Interviewer: The target is an RNA-binding S4 domain-containing protein from Enterobacterales: MKEKPTETVRLDKWLWAARFYKTRALAREMIEGGKVHYNGQRSKPGKIVELDAMLTLRQGNDERTVRIIGITEQRRPASEAVNLYEETAESIEKREKNGPGAQNERPDHAAP

The starting nanobody is: EVQLVESGGGLVQAGGSLRLSCVASGIDFDLYVMAWYRQPPGNERDWVATIIDDATFYADSVKGRFTVSRDNAKNTLYLQMNSLEPEDTATYYCWDIFKDIWGQGTLVTVSS

The two are predicted to dock like this:
Amino acid sequence: MKEKPTETVRLDKWLWAARFYKTRALAREMIEGGKVHYNGQRSKPGKIVELDAMLTLRQGNDERTVRIIGITEQRRPASEAVNLYEETAESIEKREKNGPGAQNERPDHAAP
Amino acid sequence: EVQLVESGGGLVQAGGSLRLSCVASGIDFDLYVMAWYRQPPGNERDWVATIIDDATFYADSVKGRFTVSRDNAKNTLYLQMNSLEPEDTATYYCWDIFKDIWGQGTLVTVSS
């Protein structure tokens, strides 16, 4: 149904809807823990997402950079969730180049 | 080990310009996901600008006056600061978002 246009959606809900995290609570935890940045800024779980904004995400050792290209408050199946974002070619390339021998396992620390 | 070193700060009169540099050293360094922050005296560190691949984002307070750019051949990130105001007085830091590495900072003082 197209008659329910996308409205304002919080970052924590968007991350959950886009299936980056299994729950909104986990999404919130990751945002507050500095594992998610919005246009390179520290953000709050309640930040209202905008089209064309860029997110940087850390998921364990995986680092992703994605552009928001769709906004919804509903958690869609995985095949549809991928339509909400576009991962940059550079982000994909880095993940493919980071083979078993290219680990940066030094502790991740908070900003100074 | 990866290190970031800022330079180019100094004393400048209001209305003037400065170009800050952030030189990265290390084997696995690229400058594709980087930010500039600043810390005014006695205050918290504030976001200034972000560059992600070719996309740039700016704080409202500097939009139109500051430009972030990257020169991969020199392994250097730049912040061009024009029309400087006393409120721009701060220590400026570059930040590698994913590696969570900050430079030591370079002081910019804008006199009226």

How does it sit?

Designer: The structures and effects here are computed predictions, assessed at the interface rather than measured. Numbering is sequential along each chain, not an antibody scheme.

The binder's CDR2 residues T50, I52 and F57 cover target N39, G40 and M54. Framework Y37 hydrogen-bonds to the target's G40 backbone, and W47 rests on target Q41. In CDR3, W95 and I97 meet target H37, while F98 lies against target T56 and E63. CDR1 faces the target helix carrying E90 and K94.

Interviewer: Is D30N with F57W deleterious to binding?

Designer: Yes, it is predicted to be. Binder position 30 loses its salt bridge to target K94, though also a like-charge encounter with E90. The tryptophan keeps the packing against target N39 and M54 and adds a hydrogen bond to N39. Either replacement could be responsible.

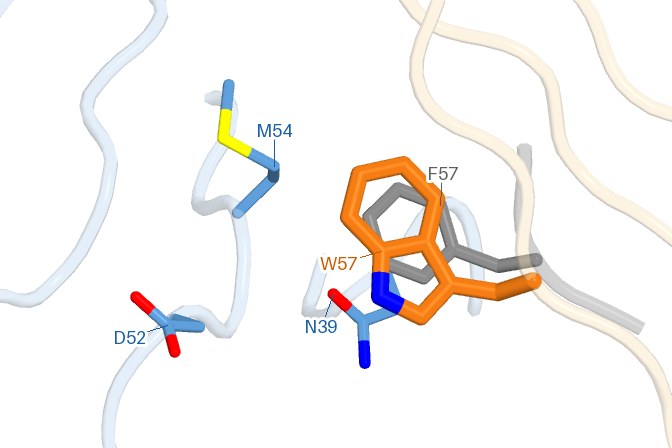
F57W, with the old side chain gray, the new one orange and target N39, D52 and M54 blue. Throughout, dashed lines are the polar contacts of just the one model drawn; some don't hold up in repeat predictions, and the text doesn't count them.

Interviewer: In which direction does I52T push binding?

Designer: Sharply downward in the prediction, with no reliable pose. Isoleucine lies against target M54, and smaller, polar threonine probably covers that greasy side chain poorly.

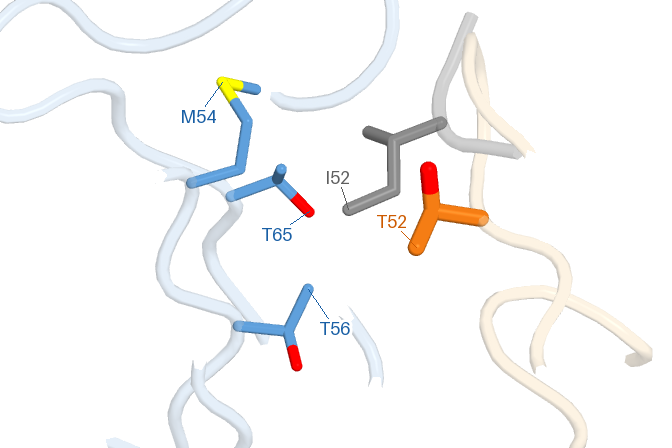
I52T beside target M54, T56 and T65.

Interviewer: Does F57Y with D100S hurt or help?

Designer: It hurts predicted binding badly, leaving the placement uncertain. Tyrosine adds a hydroxyl to the ring touching target N39 and M54. Binder D100 has no steady target contact but might support CDR3's shape.

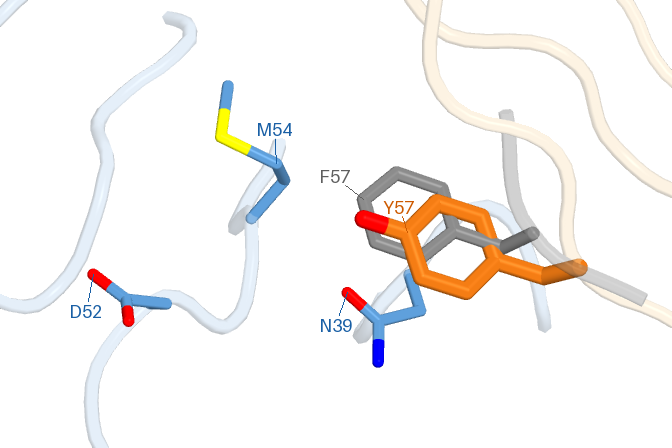
F57Y near target N39, D52 and M54.

Interviewer: Is Y32F with I97Y deleterious?

Designer: Yes, severely in the model, which finds no convincing pose. The binder ring against target E90 loses its hydroxyl, and a bulky aromatic replaces isoleucine at target H37 and G40. Lost polarity or crowding could explain it.

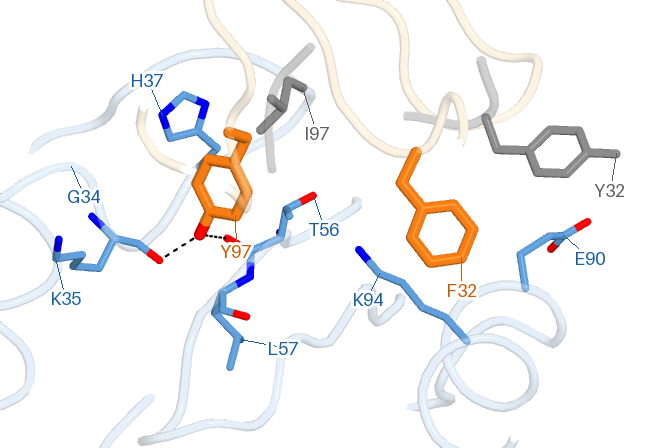
I97Y and Y32F, with target residues including H37, T56, E90 and K94.

Interviewer: Which way does I97D move binding?

Designer: Far downward, by prediction, and the docking becomes doubtful. Isoleucine offers target H37 and G40 a nonpolar surface, where burying a carboxylate is probably costly.

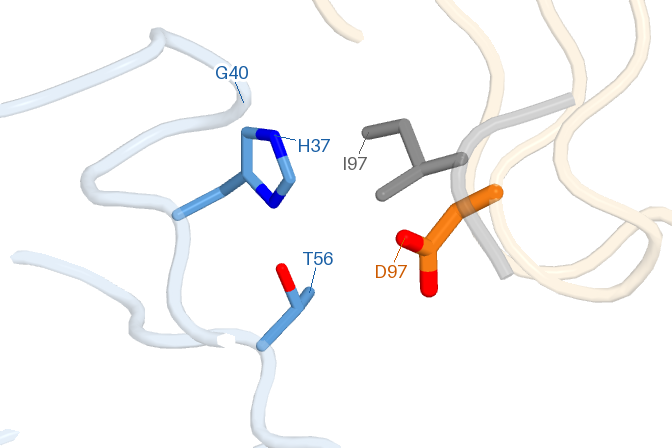
I97D laid onto the parent pose, by target H37, G40 and T56.

Interviewer: Say whether F98R hurts or helps.

Designer: It hurts modelled binding. Phenylalanine contacts target T56 and E63, with a backbone hydrogen bond to R58. Arginine instead forms a salt bridge with target E90 and lies against like-charged K94. Although binder I97 gains contact with target T56, the exchange apparently cannot replace the ring's hold on the strands.

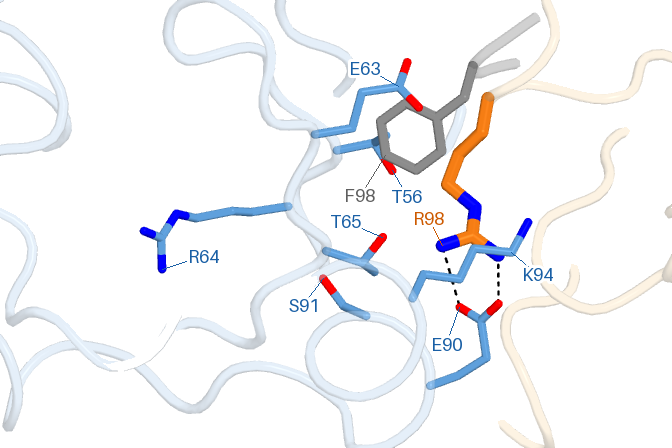
F98R, with target residues including T56, E63, E90 and K94.

Interviewer: Is Y32T with T50D harmful?

Designer: Yes, the predicted loss is large, with no dependable pose. The binder gives up its ring against target E90 and places a charge where T50 hydrogen-bonds to the target's N39 backbone. Either could be disruptive.

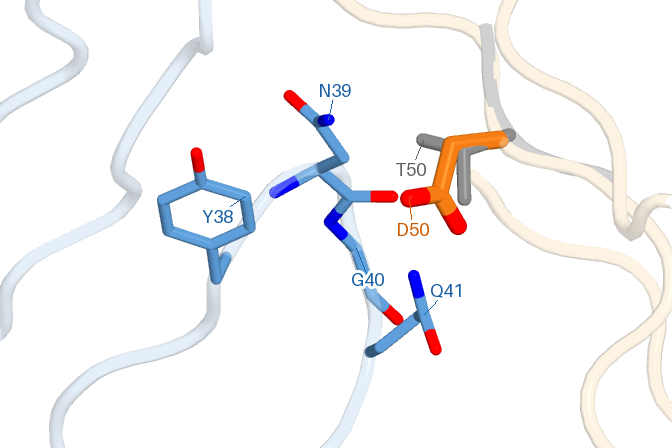
T50D laid onto the parent pose, by target Y38, N39, G40 and Q41.

Interviewer: Where does Y32R with F98N push binding?

Designer: Steeply downward in the calculation, and the placement is unresolved. The binder loses the aromatic rings facing target E90 and target T56 and E63, plausibly sacrificing packing on both patches.

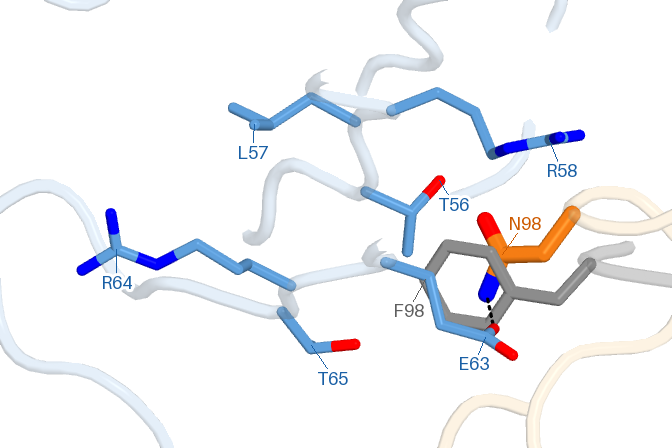
F98N, with target residues including T56, R58 and E63.

Interviewer: Does D30N with F57V hurt or help?

Designer: It helps predicted binding, and this variant becomes the parent sequence. Binder N30 only grazes target E90, with both the repulsion and the K94 salt bridge gone. Valine keeps contact with target N39 but leaves M54. The earlier tryptophan variant also has N30, so valine suits this background better, though the contacts don't explain why.

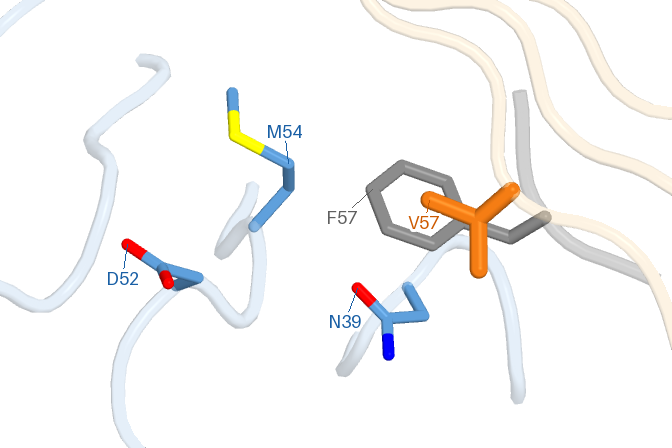
F57V beside target N39, D52 and M54.

Interviewer: Is D53F with F98L deleterious?

Designer: Yes, strongly by prediction, without a trustworthy pose. In the parent sequence, D53 touches target T88 and hydrogen-bonds to the E90 backbone, which a phenylalanine side chain cannot do. Binder F98 spans target T56 and E63 through T65, a surface leucine may cover less well.

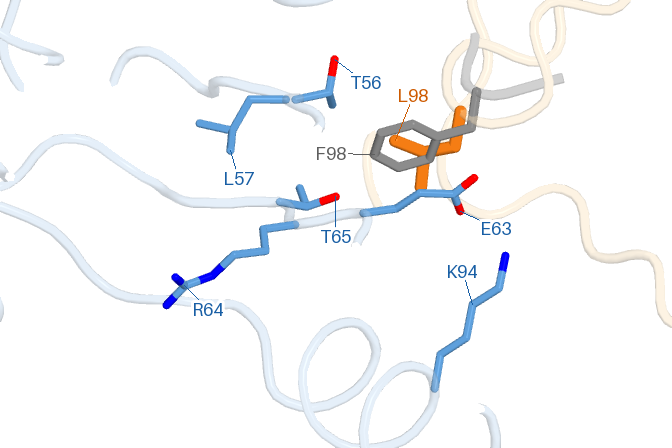
F98L, with target residues including T56, E63, R64 and T65.

Interviewer: In which direction does D53G with I97L push binding?

Designer: Far downward in the model, with the docking uncertain. Glycine removes the side chain meeting target T88 and E90, while leucine shifts the branching against target H37. Their effects cannot be separated.

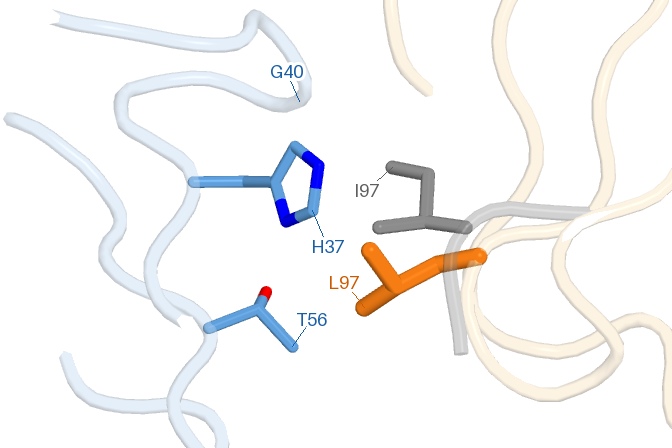
I97L near target H37, G40 and T56.

Interviewer: Say whether D53S hurts or helps.

Designer: Neither: predicted binding is about level, so the parent sequence stays. Serine still touches target T88 and hydrogen-bonds to E90, suggesting the charge is dispensable. Binder I97 also picks up target T56.

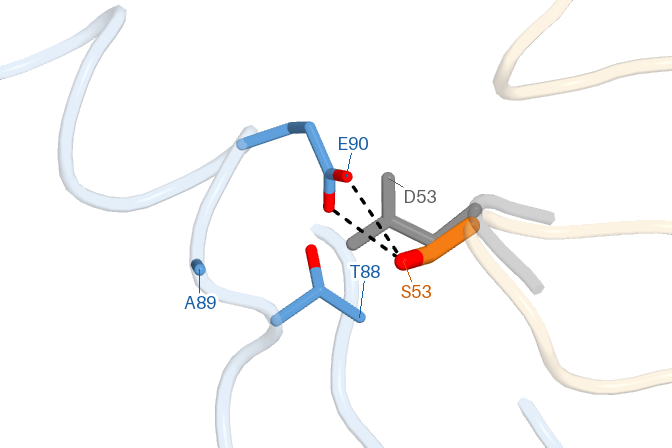
D53S beside target T88, A89 and E90.

Interviewer: Is T50H with V57S detrimental?

Designer: Yes, computed binding falls greatly, and no clear pose emerges. Both binder positions contact target N39 in the parent sequence. Histidine may crowd that loop, while serine offers it less nonpolar surface than valine.

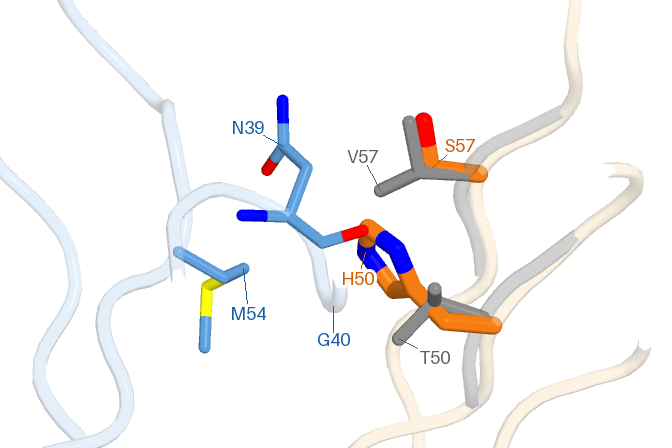
T50H and V57S laid onto the parent pose, by target N39, G40 and M54.

Interviewer: Which way does D53K send binding?

Designer: Sharply downward, by prediction, leaving the placement in doubt. Aspartate and serine both hydrogen-bond to target E90 with short side chains. Lysine is probably too long for that spot, despite the glutamate's opposite charge.

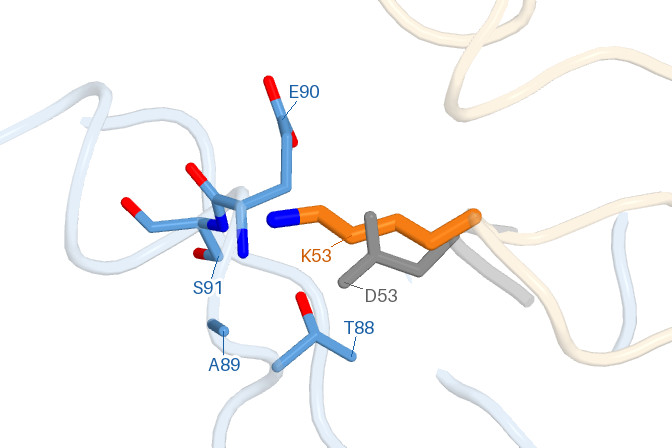
D53K laid onto the parent pose, by target T88, A89, E90 and S91.

Interviewer: Does V33N with D53S hurt or help?

Designer: It helps in the prediction, and both enter the parent sequence. Asparagine turns simple packing against target T65 into a hydrogen bond, although binder I52 loses contact with that threonine. Serine keeps target T88 and E90 engaged. Since D53S alone is neutral, V33N probably supplies the gain.

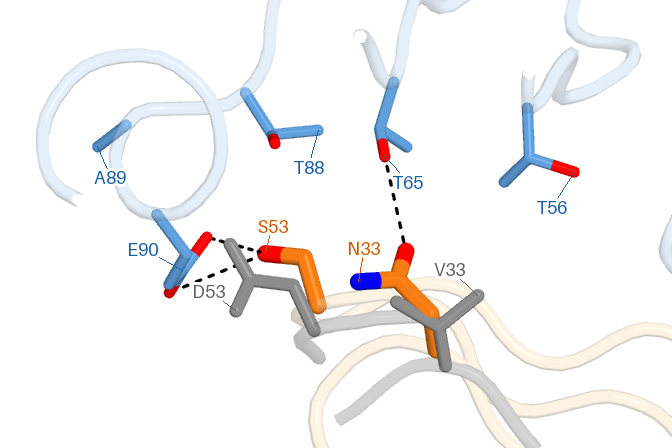
D53S and V33N, with target T56, T65, T88, A89 and E90.

Interviewer: Is N30K with Y32R deleterious?

Designer: Yes, heavily in the model, with no credible pose. Binder N30 has no steady contact to lose, but Y32 rests on target E90. Losing that ring, or adding positive charges near target K94, may be the cause.

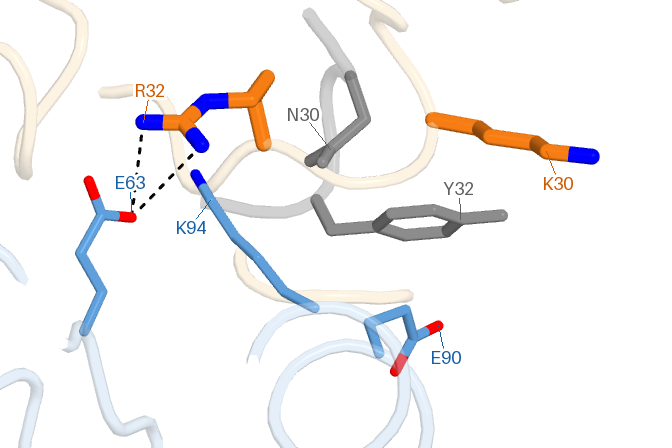
Y32R and N30K near target E63, E90 and K94.

Interviewer: Where does S53P push binding?

Designer: Far downward, as computed, and the docking is unreliable. Proline lacks serine's hydroxyl for bonding to target E90, and its ring may distort CDR2.

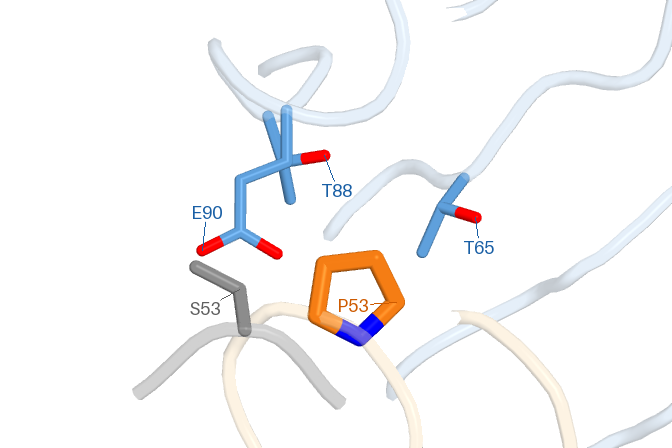
S53P beside target T65, T88 and E90.

Interviewer: Say whether T50S hurts or helps.

Designer: It helps predicted binding and joins the parent sequence. Serine keeps the hydrogen bond to the target's N39 backbone but sheds threonine's packing against N39 and G40. Binder I52 now reaches target N39, so removing a methyl may let CDR2 settle more comfortably.

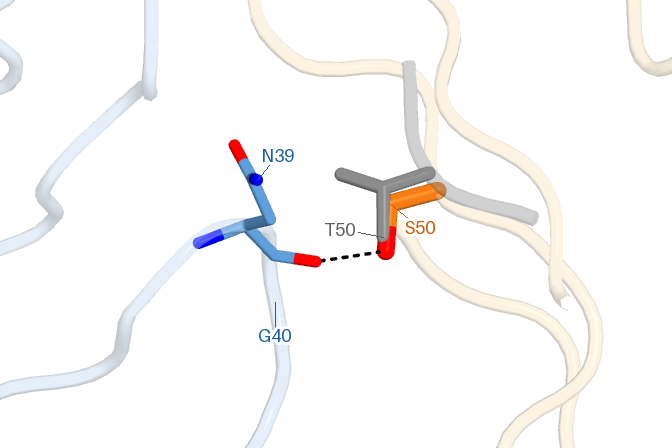
T50S beside target N39 and G40.

Interviewer: Is A35Y with S50V harmful?

Designer: Yes, the predicted drop is large, with no secure placement. Binder A35 just brushes target G40, so tyrosine may not fit, and valine has no hydroxyl to offer the target's N39 backbone.

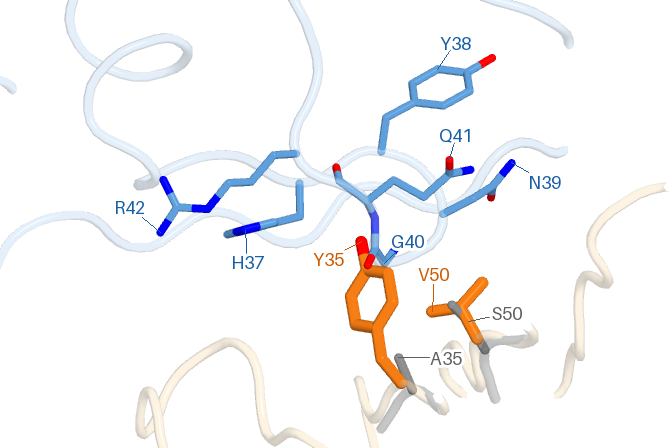
S50V and A35Y laid onto the parent pose, by target H37 through R42.

Interviewer: Which design comes out best?

Designer: The one carrying D30N, V33N, T50S, D53S and F57V, predicted to be far better than the start, with a confidently modelled interface: EVQLVESGGGLVQAGGSLRLSCVASGIDFNLYNMAWYRQPPGNERDWVASIISDATVYADSVKGRFTVSRDNAKNTLYLQMNSLEPEDTATYYCWDIFKDIWGQGTLVTVSS

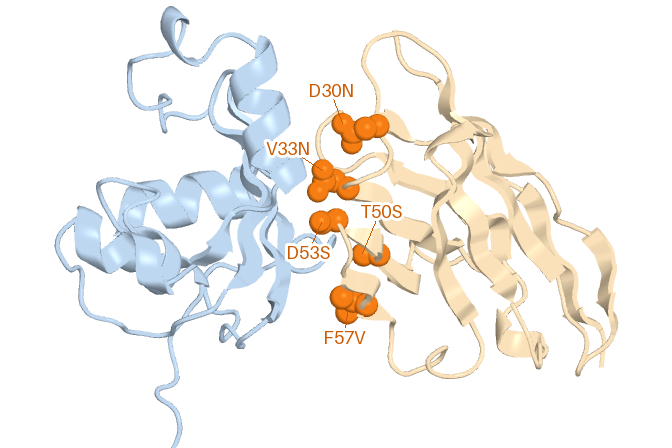
The final complex, target pale blue and binder pale orange, with side chains that differ from the start as orange spheres.

Interviewer: What does this target want from a binder?

Designer: The predictions favor small hydrogen-bonding side chains at three binder positions: asparagine at 33 for target T65, serine at 50 for the target's N39 backbone, and serine or aspartate at 53 for target E90.

Around them, they favor nonpolar and aromatic packing: binder I52 on target M54 and N39, W95 and I97 on target H37, F98 across the target's strands, and Y32 on target E90. Compact valine suits binder position 57, at least alongside N30. Framework Y37 and W47 hold the target's G40 and Q41, though no variant tests them.

They disfavor threonine at binder position 52, charge at 97 or 98, and lysine or proline at 53. Bulk at 35 or 50 and replacing Y32 also look unfavorable, but that evidence comes only from paired replacements.